# A helical minibinder against an Acidisoma response regulator

The target is a response regulator from an unclassified Acidisoma bacterium, and the sequence shown may be a single domain of the protein.

Target sequence: MLLVEDEAFISLLIQEAVTNLGCDIVGPTTTIAASIALLDVEQIDVALVDLALNGELCLPVADVLVDKGIPFAFVTGFGSEMLRGTRHADVPILSKPFSLPALAKLVRQLAADAAATVGEQPAS

The binder is a miniprotein of 69 residues.

Starting design: SHPKLTRLLLKIRRTIRELRISMEKRELVFELYEPEIREVAREEGMDLEELKRRTREFIKRMIEIIGAQ

This is the structural model for those sequences.
């Protein structure tokens, strides 16, 4: 799992929780540039992406994830209004603050989506 | 973006995990790190009372996550 999150409080909580679910963390990354660089060189099955990274919308990372067919969700303290009219309007949202059950449910959904994609054997 | 905050939170997580800290001891963990919390707030330009609040919440949630294994 790629984790894109610039806030250490949230990043460390997510890392511990998803490791308990049996996921390996790639990153975490704190910038758009570092995230894209990791996507070019690492095998990423799923991702969690902070919608607002360092005060910027993390849409360039989301665009790469869609183009590679990698299932992902946004993590946000805000609603998804700024995603309306974009290609990401229907991407799953994990609201901050999040519960452990909500995170676990979302990670299981993403893993199931990734398993369906592996059955197709995409080149990347 | 706050490297000293990251190092502090990693120390707190290690203490909780290695000492198997229970929920009733969460304030003892906070008190142990309070001097470093003050230093991080000063050095990284953070509001001290907000940093304390967030660190207490982090300790609580980390104890819950580690205890769920």
């Amino acid at each position: 799992m790629l984790l894109v999150e610039d806030e250490a409080f949230i990043s460390l909580l997510i890392q511990e929780a998803v490791t308990n679910l049996g996921c390996d963390i790639v990153g975490p990354t704190t910038t758009i540039a570092a995230s894209i660089a990791l996507l070019d060189v690492e095998q990423i099955d799923v991702a969690l992406v902070d919608l607002a990274l360092n005060g910027e919308l993390c849409l360039p990372v989301a665009d790469v994830l869609v183009d590679k067919g990698i299932p992902f969700a946004f993590v946000t303290g805000f609603g998804s209004e700024m995603l309306r009219g974009t290609r990401h309007a229907d991407v799953p949202i994990l609201s901050k603050p999040f519960s452990l059950p909500a995170l676990a449910k979302l990670v299981r959904q993403l893993a199931a989506d990734a398993a369906a994609t592996v059955g197709e054997q995409p080149a990347s | 973006s706050h490297p000293k905050l990251t190092r502090l939170l990693l120390k707190i997580r290690r203490t909780i995990r290695e000492l198997r800290i229970s929920m009733e001891k969460r304030e003892l963990v906070f008190e142990l790190y309070e001097p470093e919390i003050r230093e991080v707030a000063r050095e990284e330009g953070m509001d001290l009372e907000e940093l304390k609040r967030r660190t207490r919440e982090f300790i609580k949630r980390m104890i819950e996550i580690i205890g769920a294994q």

The site is largely helical. It presents a nonpolar strip formed by the target's Ala8, Phe9, Ile10, Leu12, Leu13, Ala17 and Leu100, along with the polar Glu16 and Asn20. Adjoining loops contribute Glu7, Pro97, Phe98 and Ser99. The starting binder meets this surface mainly with its first and third helices.

All structures and effects on binding described here come from computation rather than experiment. Each step makes one or more swaps in the best design so far and is compared with that design.

## Step 1

Leu9Gln/Arg54Ala/Arg61Lys/Ile65Tyr comes out far behind in the prediction. The variant cannot be placed reliably on the target, so only the old contacts offer clues. The binder's Leu9 covers the target's Ala8, Phe9 and Leu12, Arg54 forms a salt bridge with the target's Glu7, and Arg61 hydrogen-bonds to the backbone of the target's Phe98. Ile65 nestles among the target's Leu13, Glu16, Ala17 and Leu100. Glutamine is more polar than leucine, alanine cannot form a salt bridge, and tyrosine may crowd a space that fits isoleucine, but no single swap can be blamed.

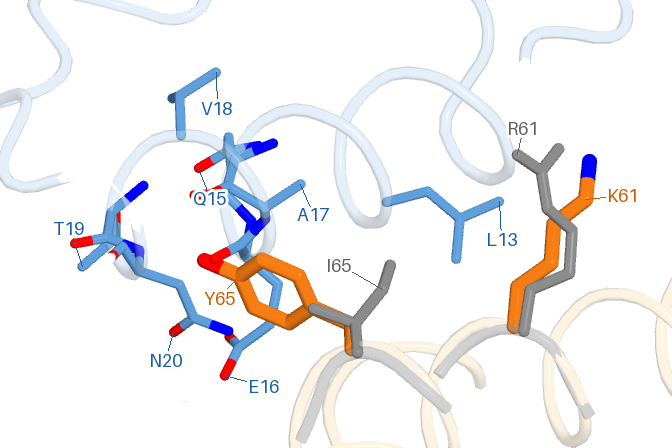
Ile65Tyr and Arg61Lys, overlaid on the earlier pose near the target's Leu13, Glu16, Ala17 and Asn20, with old side chains gray, new ones orange and target residues blue. In every panel, a dashed line is a polar contact in that particular model; a bond that most other predictions lack is treated as absent in the text.

## Step 2

Ile66Met leaves predicted affinity about the same and is not kept. Both side chains lie against the target's Glu16, which suggests that this contact does not depend on isoleucine's branched shape.

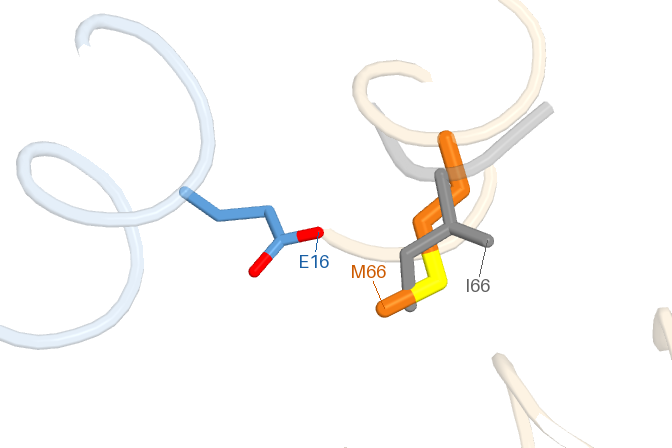
Ile66Met beside the target's Glu16.

## Step 3

With Leu10Val/Arg54Phe/Arg61Trp/Ile65Leu, predicted affinity is much lower. No dependable model of the complex emerges. Aromatic rings replace both arginines, giving up the charge that pairs with the target's Glu7 and the guanidinium group available to the Phe98 backbone. Extra nonpolar bulk may be a poor substitute for these directional interactions, although the reshaped side chains at binder positions 10 and 65 could also contribute.

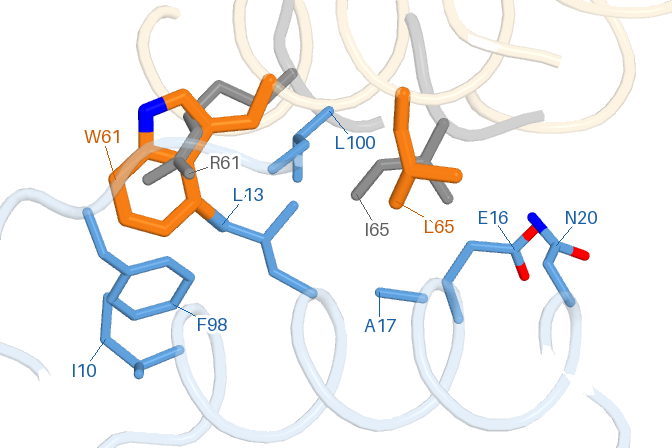
Ile65Leu and Arg61Trp with the target's Leu13, Glu16, Ala17, Phe98 and Leu100.

## Step 4

Leu9Lys/Leu10Lys/Arg61Glu is far inferior by the score, and its position on the target is uncertain. Both leucines originally touch the target's Leu12, with Leu9 also reaching Ala8 and Phe9. A lysine at binder position 9 would bring charge onto that nonpolar patch, while glutamate at 61 has no side-chain donor for the target's Phe98 backbone. Either is a plausible cause.

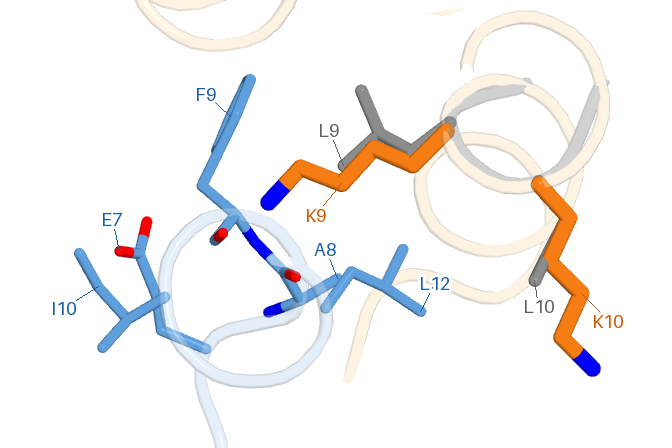
Leu9Lys and Leu10Lys, overlaid on the earlier pose near the target's Ala8, Phe9 and Leu12.

## Step 5

Phe58Met is expected to hurt binding severely. The binder's Phe58 spans the target's Phe9, Leu12 and Leu13 at the center of the nonpolar strip, and with methionine there the complex has no trustworthy arrangement. Since both residues are hydrophobic, the inference is that shape matters: a flexible chain does not replace a broad, rigid ring.

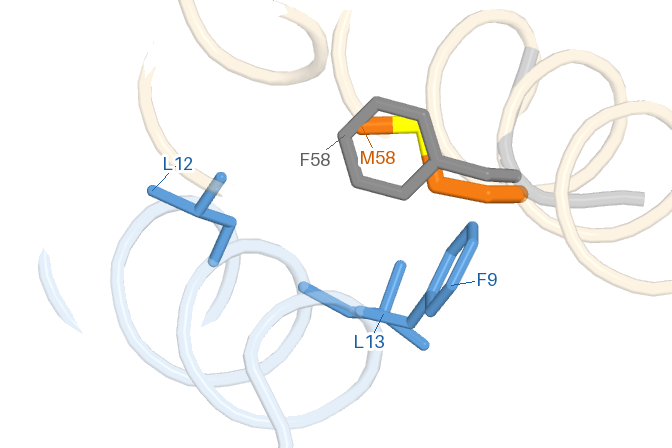
Phe58Met with the target's Phe9, Leu12 and Leu13.

## Step 6

Thr6Leu/Met62Ile/Ile65Met comes out behind in the prediction. Originally Thr6 only grazes the target's Ala8, while Met62 and Ile65 share its Leu13 and Glu16. The new contacts cannot be established. Exchanging a straight side chain for a branched one, and the reverse, preserves the hydrophobic character of positions 62 and 65 but may spoil their fit. The part played by Thr6Leu is unresolved.

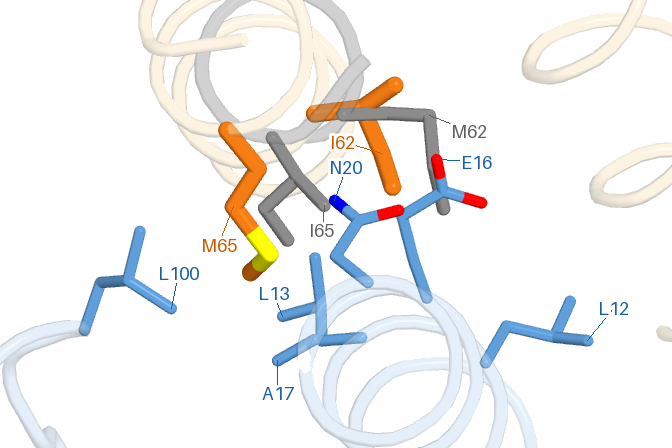
Ile65Met and Met62Ile with the target's Leu12, Leu13, Glu16, Ala17 and Leu100.

## Step 7

For Arg54Thr/Phe58Leu/Arg61Lys/Ile65Leu, predicted affinity is far lower, and no convincing bound structure results. Three swaps look conservative, yet together the four alter a whole row of contacts on the binder's third helix. Threonine cannot form the salt bridge to the target's Glu7, and leucine offers less surface than phenylalanine to its Phe9, Leu12 and Leu13. Step 5 makes the missing ring a reasonable suspect.

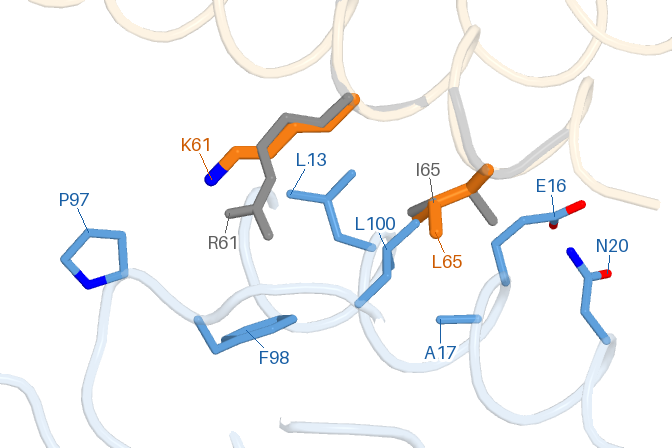
Ile65Leu and Arg61Lys, overlaid on the earlier pose near the target's Leu13, Glu16, Phe98 and Leu100.

## Step 8

Ser22Lys comes out ahead in the prediction and is carried forward. The residue sits in a binder loop, and neither serine nor lysine consistently touches the target. Contacts therefore do not explain the gain, which might reflect the loop's conformation or the added positive charge.

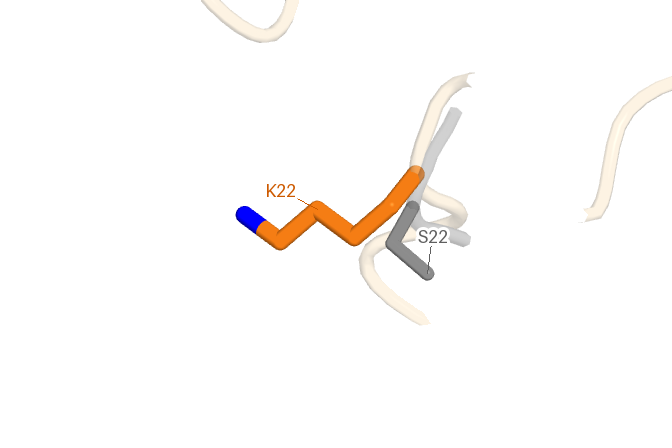
Ser22Lys, with no target residue close enough to be drawn.

## Step 9

Leu10Ile/Leu51Tyr/Arg54Gln/Ile66Val is inferior by the score to the Ser22Lys design. The nonpolar contacts persist: Ile10 meets the target's Leu12, Tyr51 and Gln54 its Phe9, and Val66 its Glu16. Neutral glutamine, however, loses the salt bridge to the target's Glu7. Another bridge, from the binder's Arg13 to the target's Glu16, also disappears. Weaker charge pairing is a possible explanation.

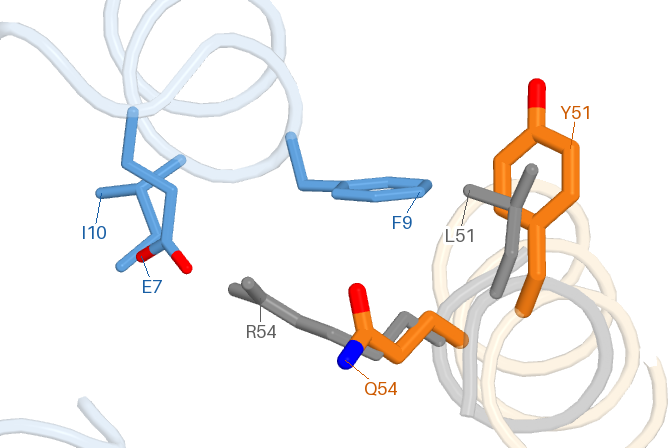
Arg54Gln and Leu51Tyr with the target's Glu7, Phe9 and Ile10.

## Step 10

Arg54Gly lowers predicted affinity. Arginine does two jobs here, pairing its charged tip with the target's Glu7 while lying along Phe9. Glycine loses the salt bridge and scarcely reaches the ring, and it may also loosen the binder's helix. This single swap supports a real role for Arg54, in line with step 9.

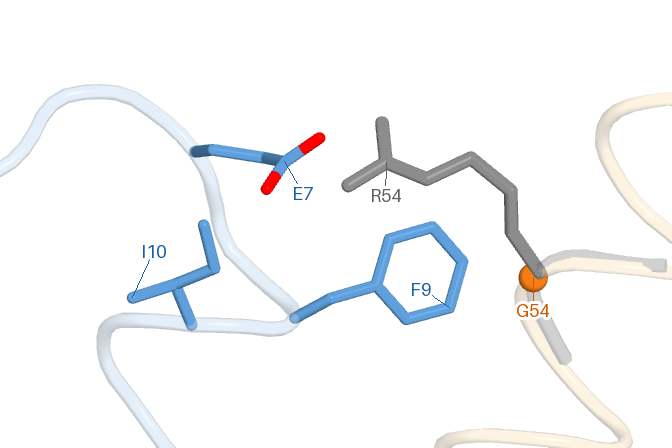
Arg54Gly with the target's Glu7, Phe9 and Ile10.

## Step 11

Leu10Lys/Leu28Ala/Thr55Val comes out about level in the prediction and is set aside. Lys10 retains the contact with the target's Leu12, presumably through its hydrocarbon stem. Val55 sits more fully against the target's Phe9 than threonine does, position 28 lies away from the interface, and the bridge from the binder's Arg13 to Glu16 is lost. Small effects may cancel, but the tolerance of Lys10 suggests that the other swaps account for the drop in step 4.

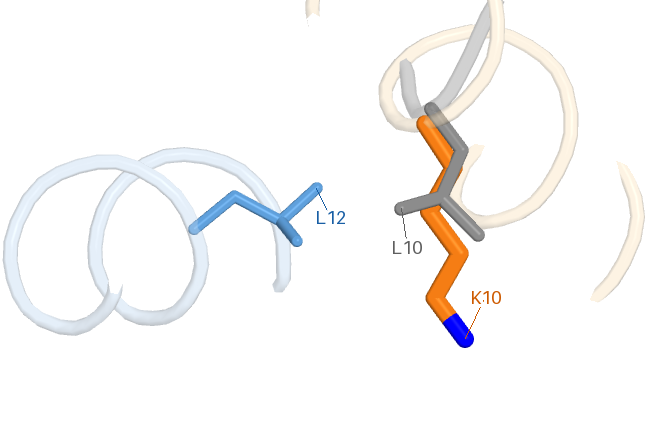
Leu10Lys beside the target's Leu12.

## Step 12

Leu10Val is expected neither to help nor to hurt, so the best design so far stands. The shorter side chain still reaches the target's Leu12, and position 10 appears undemanding. The binder's Arg13 again loses its bridge to the target's Glu16 without an evident penalty, making that bridge a less likely explanation for step 9.

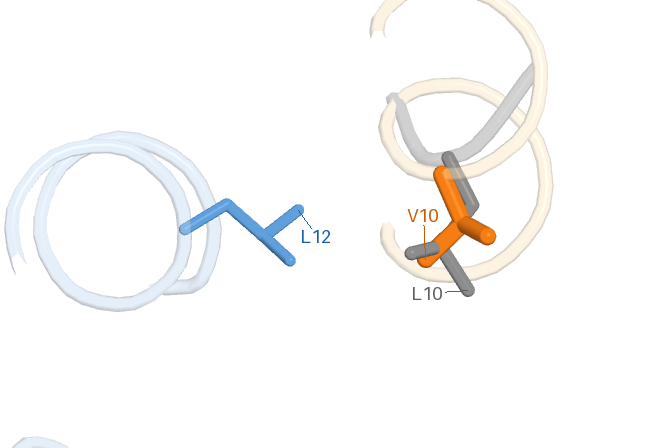
Leu10Val beside the target's Leu12.

## Step 13

Leu9Gly/Arg17Phe/Phe58Tyr/Glu64Phe falls far behind in the prediction, with no reliable placement on the target. Glycine removes the side chain covering the target's Ala8, Phe9 and Leu12. Phe17 cannot keep Arg17's salt bridge to the target's Glu16, and Tyr58 brings a hydroxyl to the nonpolar strip. Phe64 replaces a residue that only brushes the target's Leu100. With so much altered, the cost of tyrosine itself remains unknown.

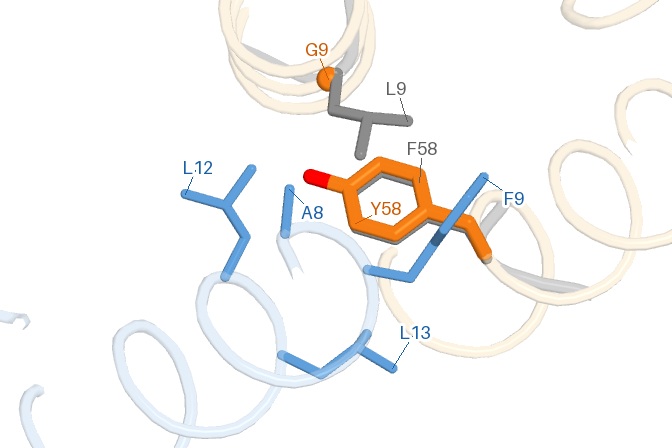
Leu9Gly and Phe58Tyr, overlaid on the earlier pose near the target's Ala8, Phe9, Leu12 and Leu13.

## Step 14

His2Arg/Leu10Lys/Leu28Ala/Lys60Arg is superior by the score and becomes the best design so far, with Ser22Lys retained. Of the four positions, only 10 has a persistent target contact, still with Leu12. Elsewhere the binder's Glu64 settles against the target's Leu100, and Arg13 loses its bridge to Glu16. Leu10Lys and Leu28Ala also appear in the neutral step 11, which hints at a contribution from the new arginines, but no comparison isolates them.

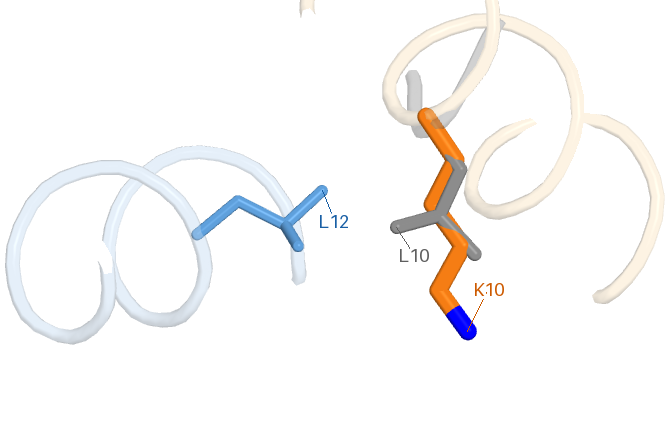
Leu10Lys with the target's Leu12.

## Step 15

Predicted affinity is much lower with Arg7Pro/Met23Pro/Arg54Gly/Arg61Met. Gly54 again gives up the bridge to the target's Glu7 and most of the Phe9 contact. Met61 touches the target's Leu13, Phe98 and Leu100, but loses the hydrogen bond to the Phe98 backbone. The two prolines lie outside the interface, in binder helices that they may distort. Arg13 regains its bridge to the target's Glu16, which apparently cannot offset these changes.

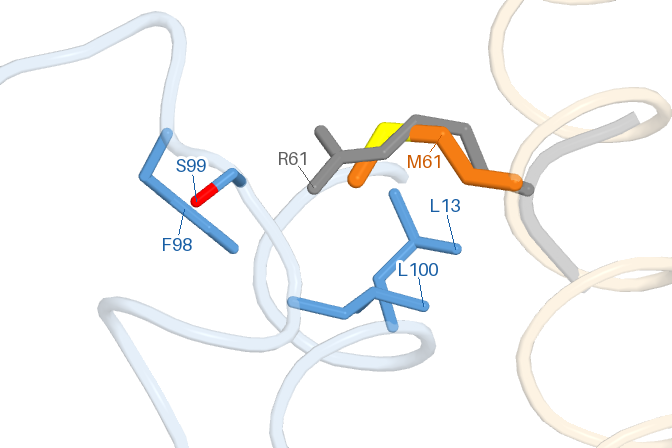
Arg61Met with the target's Leu13, Phe98, Ser99 and Leu100.

## Step 16

Leu9Val/Lys10Tyr/Thr55Ser/Gln69Ser is expected to hurt binding. Val9 and Tyr10 keep the same target partners as their predecessors, and Ser55, like threonine, only skims Phe9. Ser69 loses the hydrogen bond and most of the contact that Gln69 makes with the target's Asn20. The variant does restore the binder's Arg13 bridge to Glu16 and brings Arg54 against Glu7 more closely. The shorter side chains at 9 and 69 may cost more than these additions return.

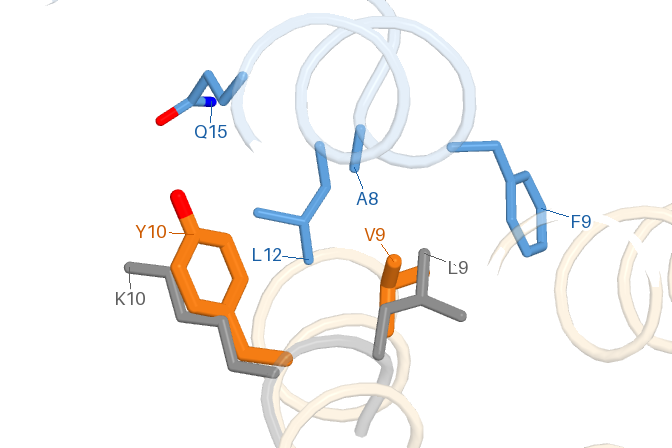
Leu9Val and Lys10Tyr with the target's Ala8, Phe9, Leu12 and Gln15.

## Step 17

Ile21Ala/Met23Gln/Glu43Leu raises predicted affinity and is kept. Position 21 lies in a binder loop, and 23 and 43 in the second helix. None maintains contact with the target before or after the swaps, so the interface offers no explanation. An indirect effect through the binder's fold is possible.

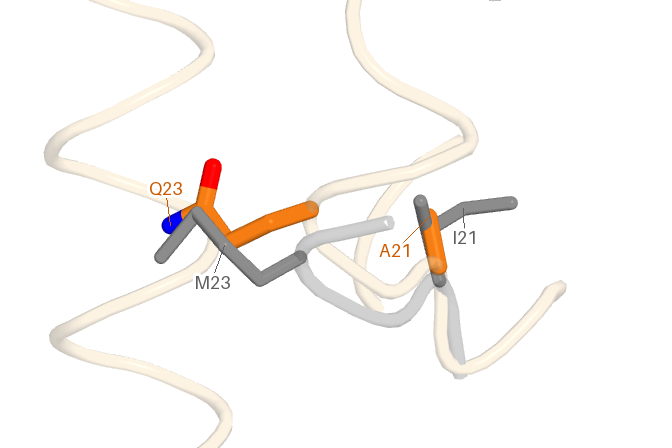
Ile21Ala and Met23Gln, with no target residue near enough to be shown.

## The resulting design

The best design overall is that of step 17, which combines His2Arg/Leu10Lys/Ile21Ala/Ser22Lys/Met23Gln/Leu28Ala/Glu43Leu/Lys60Arg. It is far superior to the start by the score, and its interface is modelled with confidence. Among the swapped residues, only Lys10 consistently touches the target.

Final design: SRPKLTRLLKKIRRTIRELRAKQEKREAVFELYEPEIREVARLEGMDLEELKRRTREFIRRMIEIIGAQ

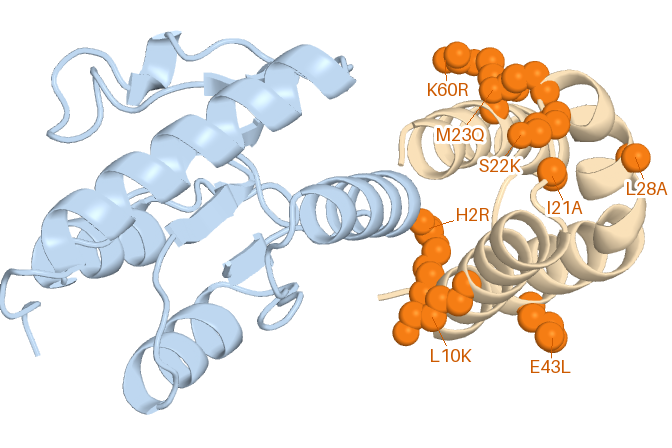
The final complex, with the target pale blue, the binder pale orange and side chains that differ from the start as orange spheres.

## What this target wants from a binder

The predictions favor a closely fitted hydrophobic center. The binder's Phe58 supplies a ring across the target's Phe9, Leu12 and Leu13, and even methionine is a poor replacement. Leu9, Met62 and Ile65 extend that surface, while Leu5 and Leu51 flank the target's Phe9. Every variant altering 9, 62 or 65 comes out behind, though always with other swaps present.

Around this center, the predictions favor long polar side chains: Arg54 for the target's Glu7 and, on evidence from combined swaps only, Arg61 for the Phe98 backbone and Arg17 for Glu16. Gln69 touches the target's Asn20, although their hydrogen bond is absent from the final model.

Position 10 accepts leucine, valine or lysine, and position 66 isoleucine or methionine. The changes to avoid are removing the ring at 58 or the arginine at 54 and, more tentatively, putting small or polar residues at 9 or prolines within the helices. The predicted gains come from steps that preserve the central contacts and mostly alter residues away from the target.